User: An exposed phenylalanine sits beside a patch of valines on my target, a DUF86 domain-containing protein from Saprospirales.

Target sequence: MDNKIKQSLFDIENSIETVGEFMKEVNSFDEYLKHKMLRRAIEREIEIIGEAMNRILRVYPDIKIPDARKIIATRNKIIHGYDEVDDVVIYVIATKHLKDLRDSISKL

Starting 80-residue minibinder: SPMYEAAARFLLEIAYDVLKADYPPENALAVLIRLYERIMEVAEKDPDSPIVREDAAKLRQIVIDQYHYVQRLRALREGQ

Substituted residues are always the binder's, and the partners they touch are the target's. In helix 1, Ala7 has no lasting contact and Lys20 grazes Lys96. Is binding impaired by A7E+K20D?

Expert: Nothing here is measured; structures and binding effects alike are computed. Predicted binding is, in fact, greatly enhanced. Glu7 forms a salt bridge with Lys77, and Asp20 with Lys96. Acids probably suit these lysines, though neither substitution is isolated. This candidate becomes the template for further substitutions.

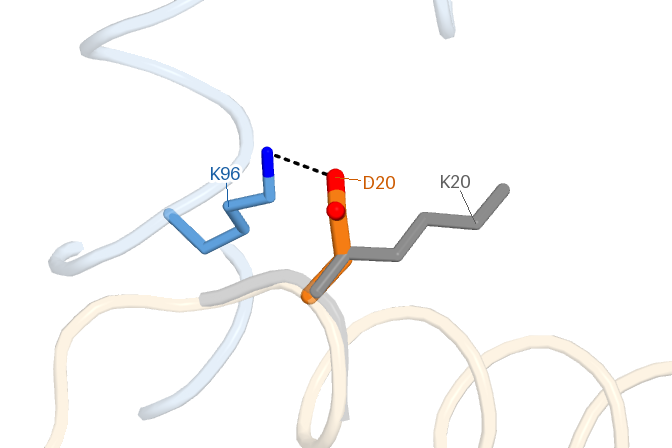
K20D beside Lys96, with the old side chain gray, the new one orange and target residues blue. In every panel, a dashed line is a polar contact in that particular model; a bond that most other predictions lack is treated as absent in the text.

User: Val18 rests on Val92, while Asp20 and loop residue Ala21 meet Lys96. In what direction, if any, would V18I+D20I+A21T move binding?

Expert: Sharply downward, by prediction. All three keep their partners, but Ile20 cannot form the salt bridge. Lost charge or awkward branched side chains may be responsible.

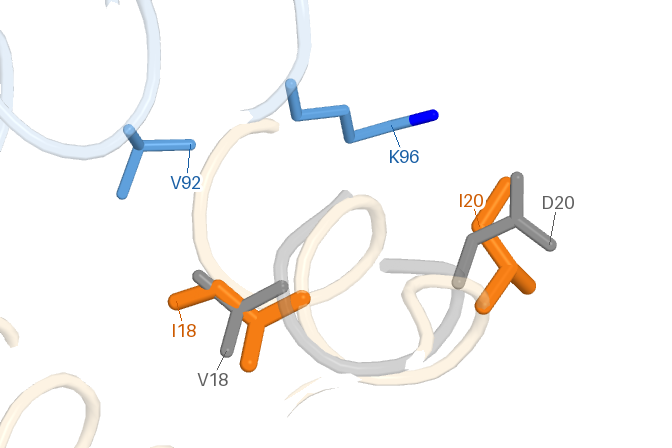
D20I and V18I with target Val92 and Lys96.

User: Ile51, Arg60 and Gly79, in helix 3, have no regular partners. Does I51E+R60K+G79N enhance binding?

Expert: No, predicted binding is essentially unaltered, probably because the replacements also leave the target alone. The template stays.

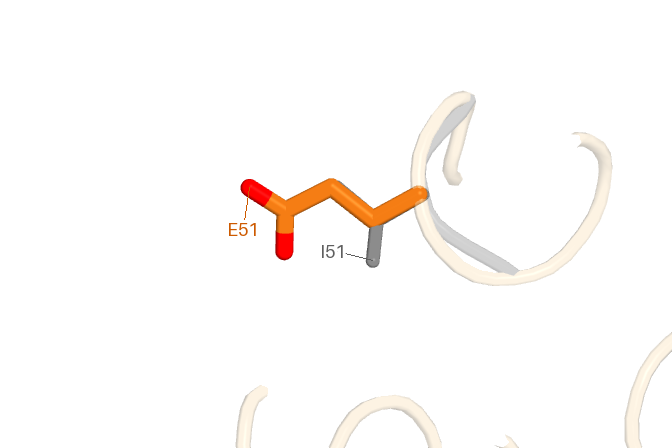
I51E, with no target residue near enough to draw.

User: In helix 2, Leu35 touches Val88, and Arg38 currently lacks a stable partner. State how L35F+R38K alters the interaction.

Expert: The modelled interaction is greatly diminished. Phe35 reaches Val88, Val89 and Val92, and Lys38 pairs with Asp86, but binder Asp20 loses Lys96. The larger ring may disturb how the helices sit.

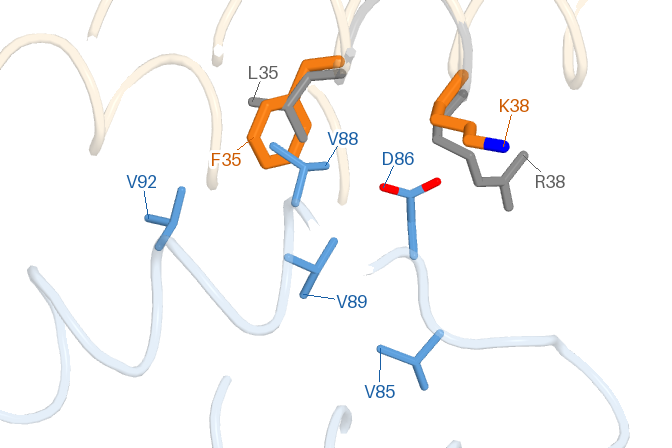
L35F and R38K with target Asp86, Val88, Val89 and Val92.

User: Glu7 and Asp20 pair with Lys77 and Lys96, while Tyr16 is unengaged. Is binding impaired by E7A+Y16Q+D20K?

Expert: Yes, severely, in the prediction. Both salt bridges vanish, and Gln16 finds no partner. This reverses the earlier substitutions, supporting the value of at least one acid.

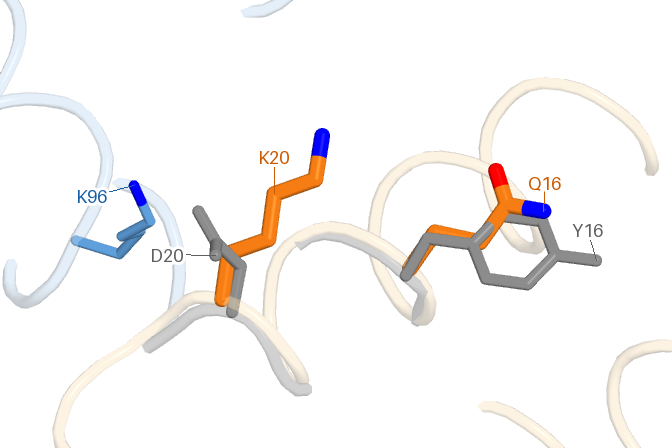
D20K and Y16Q with target Lys96.

User: Asp20 and Ala21 touch Lys96. Binder Asn27 meets Ser28 and hydrogen-bonds to Tyr91 and the Phe29 backbone. Which way, if any, would D20Q+A21D+N27H move binding?

Expert: Far downward, as computed. No reliable bound arrangement emerges, so new contacts cannot explain it. Histidine may be unable to reproduce the asparagine's hydrogen bonds.

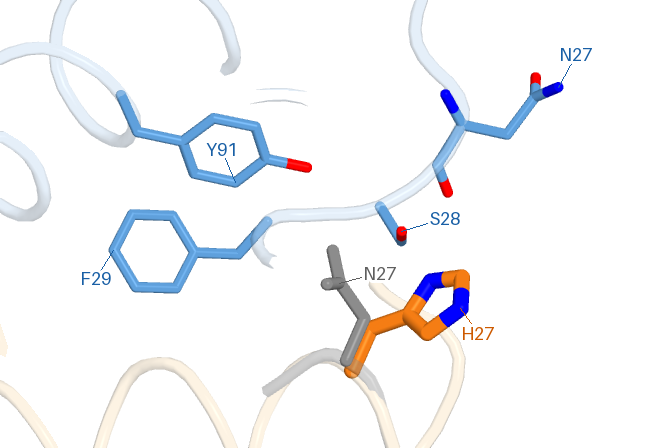
Binder N27H with the target's Asn27, Ser28, Phe29 and Tyr91.

User: Loop residue Tyr23 lies against Tyr91 and hydrogen-bonds to Thr95, and Leu35 touches Val88. Does Y23L+L35Y enhance binding?

Expert: No, it greatly reduces predicted binding, and the binder's placement is again uncertain. Losing the loop's ring or crowding position 35 are possibilities only.

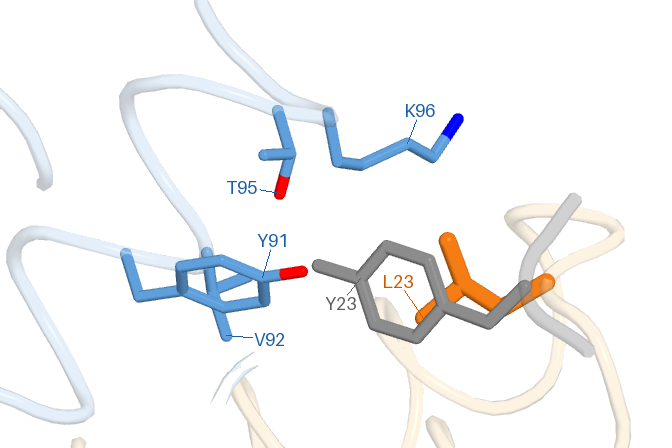
Y23L laid onto the template's pose, with target Tyr91, Val92, Thr95 and Lys96.

User: In helix 2, Val31 nestles against Phe29, Val88 and Tyr91, while Tyr36 and Met40 lack partners. State how V31I+Y36G+M40E alters the interaction.

Expert: The predicted interaction is enhanced. Ile31 keeps the same neighbors and may fill that hydrophobic space better, though Gly36 and Glu40 could contribute without touching the target. Binder Arg34 gains a salt bridge with Asp86, while Asp20 loses its bridge to Lys96. This candidate is now the template.

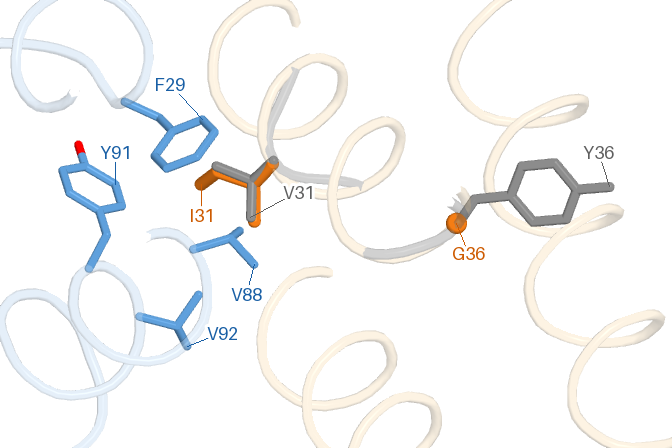
V31I and Y36G with target Phe29, Val88, Tyr91 and Val92.

User: Glu7 pairs with Lys77, Ala21 touches Lys96, and Tyr23 hydrogen-bonds to Thr95. Is binding impaired by E7R+A21L+Y23F?

Expert: Yes, predicted binding is heavily impaired. Arg7 reaches Asp86 but sits near the positive Lys77. Leu21 still touches Lys96, and Phe23 meets Tyr91 and Thr95 without a hydrogen bond. Repulsion and the missing hydroxyl are plausible costs.

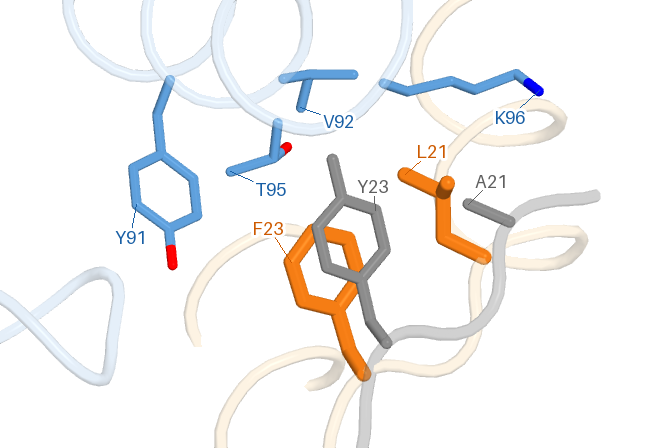
Y23F and A21L with target Tyr91, Val92, Thr95 and Lys96.

User: Phe10 leans on Lys70 and Val89, and Ala21 on Lys96. Arg34 touches Phe29 and Val88 and pairs with Asp86. In what direction, if any, would F10Q+A21M+R34V move binding?

Expert: Steeply downward, in the model. The binder shifts: Gln10 meets Lys77, Met21 meets Thr95 and Lys96, and Val34 meets Glu84, Val85 and Val88. Binder Ile14 and Val18 both leave Val92, suggesting that the hydrophobic center loosens.

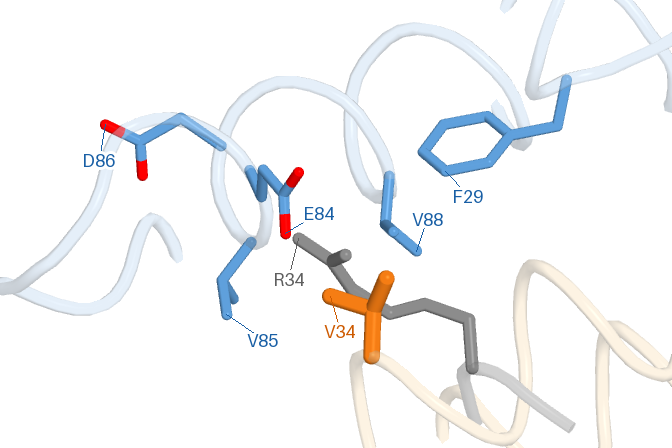
R34V with target Phe29, Glu84, Val85, Asp86 and Val88.

User: With Glu7 on Lys77, and Phe10 on Lys70 and Val89, does E7R+F10H enhance binding?

Expert: No, it reduces predicted binding. Arg7 holds no partner, and His10 only brushes Lys70 and Val89. The lost salt bridge and the smaller, more polar ring may both matter.

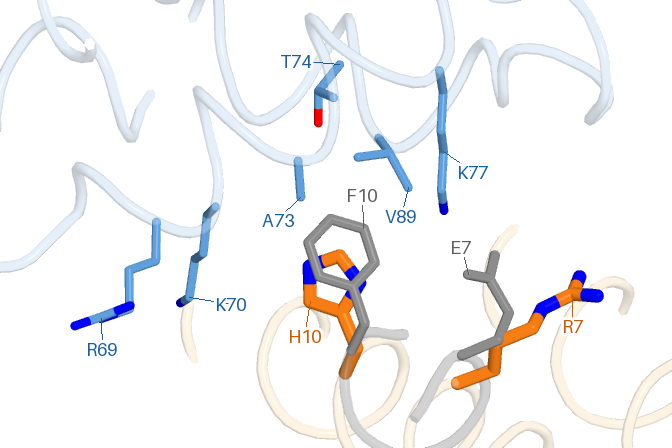
F10H and E7R with target Lys70, Ala73, Lys77 and Val89.

User: Phe10 covers Lys70 and Val89, and Leu11 grazes Val89. Asp17, near target Asp67, pairs with Lys70 and hydrogen-bonds to His97. State how F10I+L11I+D17E alters the interaction.

Expert: The computed interaction is diminished. Glu17 keeps those polar contacts and touches Lys96, but Ile10 scarcely reaches Lys70 and Ile11 has no partner. Losing the ring's broad surface is a likely cost.

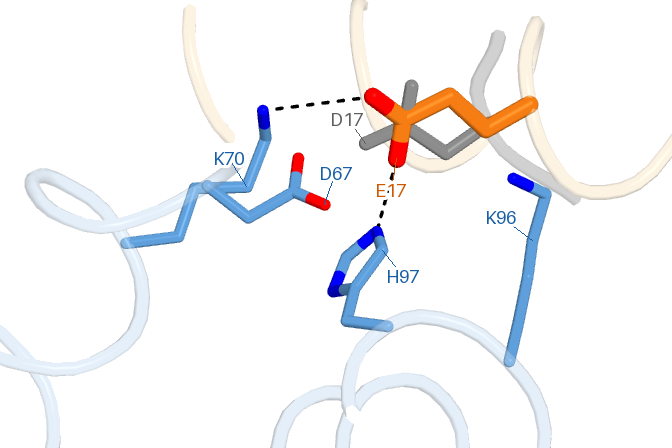
D17E with target Asp67, Lys70, Lys96 and His97.

User: Binder Asn27 hydrogen-bonds to Tyr91 and the Phe29 backbone, and Arg38 now pairs with Asp86. Is binding impaired by N27S+R38Y?

Expert: Yes, a large loss is predicted. Ser27 makes no lasting contact, perhaps being too short, and Tyr38 lies against Asp86 and Val89 without a salt bridge. Helix 2 appears to lose polar anchors on both sides of its hydrophobic patch.

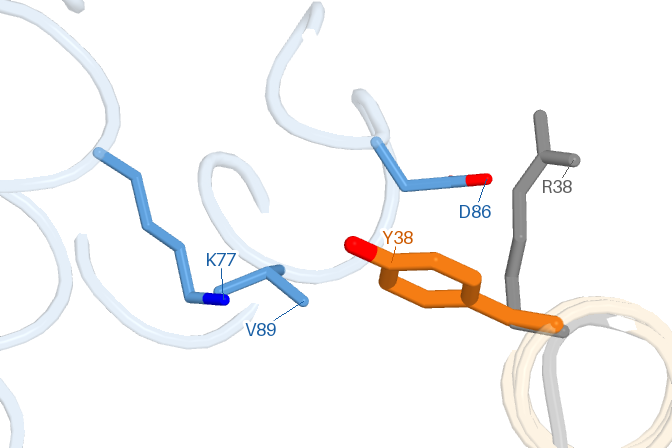
R38Y with target Lys77, Asp86 and Val89.

User: In helix 1, Glu13 pairs with Arg69, and Asp17 with Lys70. Which way, if any, would E13Q+D17N move binding?

Expert: Strongly downward, by prediction. Gln13 merely grazes Lys70, and Asn17 keeps the hydrogen bond to His97, but both salt bridges disappear. Because these amides nearly match the acids in shape, charge is probably what matters.

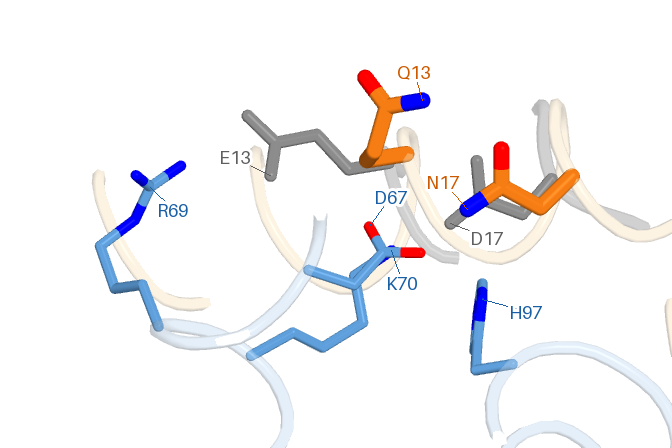
D17N and E13Q with target Asp67, Arg69, Lys70 and His97.

User: Glu13 pairs with Arg69, Ile14 touches Lys70 and Val92, and Arg34 pairs with Asp86. Does E13D+I14Q+R34H enhance binding?

Expert: No, it sharply reduces expected binding. Asp13 seems too short to reach Arg69. Gln14 hydrogen-bonds to His97 but puts a polar side chain against Val92, and His34 touches Phe29 and Val88 while losing Asp86. Any of these could contribute.

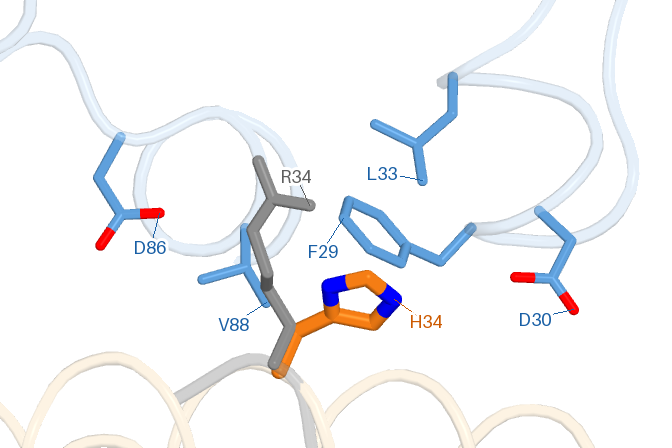
R34H with target Phe29, Asp86 and Val88.

User: Asp20 now only skims Lys96, and Ala30, in helix 2, skims Phe29 and Asp30. State how D20W+A30W alters the interaction.

Expert: The predicted interaction is diminished. Trp20 finds no stable partner, and Trp30 hardly reaches Phe29. The added bulk apparently buys no packing, though the contacts do not clearly explain the decline.

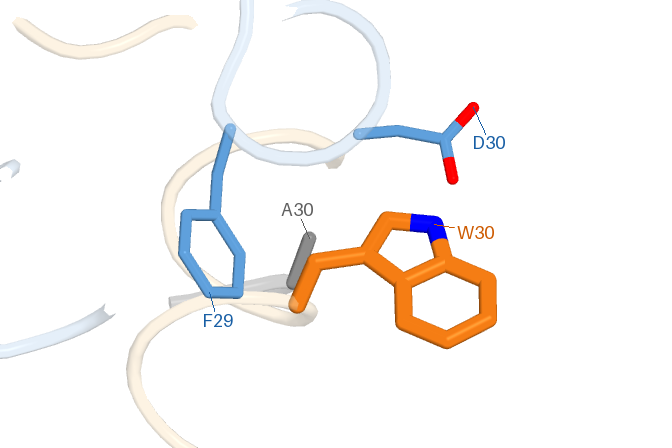
A30W with target Phe29 and Asp30.

User: Glu13 pairs with Arg69, Val18 touches Val92, and Ala21 touches Lys96. Is binding impaired by E13K+V18M+A21P?

Expert: Yes, greatly, as modelled. Met18 keeps Val92, but Lys13 and Pro21 lack partners, and binder Asp20 regaining Lys96 does not compensate. Reversing the charge facing Arg69 probably hurts, and proline may constrain the loop.

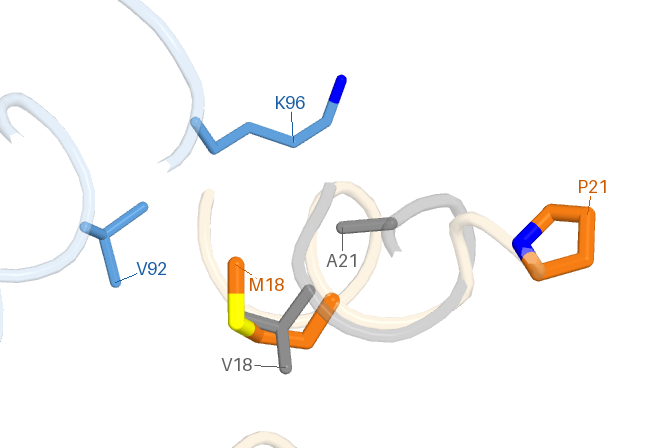
V18M and A21P with target Val92 and Lys96.

User: Which design comes out best, and what does this target want?

Expert: The template carrying A7E+K20D+V31I+Y36G+M40E, which is predicted to bind far better than the start.

Its sequence: SPMYEAEARFLLEIAYDVLDADYPPENALAILIRLGERIEEVAEKDPDSPIVREDAAKLRQIVIDQYHYVQRLRALREGQ

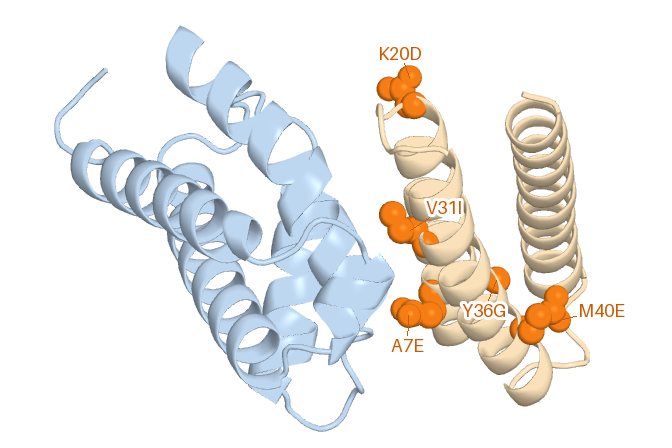
The final complex, target pale blue and binder pale orange, with side chains that differ from the start as orange spheres.

The predictions favor an acidic helix 1, with Glu7, Glu13 and Asp17 facing target Lys77, Arg69 and Lys70. Binder Asp20 is retained, though its salt bridge comes and goes. They also favor a hydrophobic center, with binder Phe10, Ile14, Val18, Ile31 and Leu35 covering target Val88, Val89, Val92, Phe29 and Tyr91. Around it, binder Tyr23 and Asn27 supply hydrogen bonds, a small Ala21 rests on Lys96, and Arg34 and Arg38 pair with Asp86.

Because the substitutions come in groups, each position's role is an inference. The predictions argue against neutralizing or reversing the helix 1 acids, shortening Glu13, making positions 10 or 14 polar, putting large rings at 20, 30 or 35, and giving up the surrounding hydrogen bonds and arginines.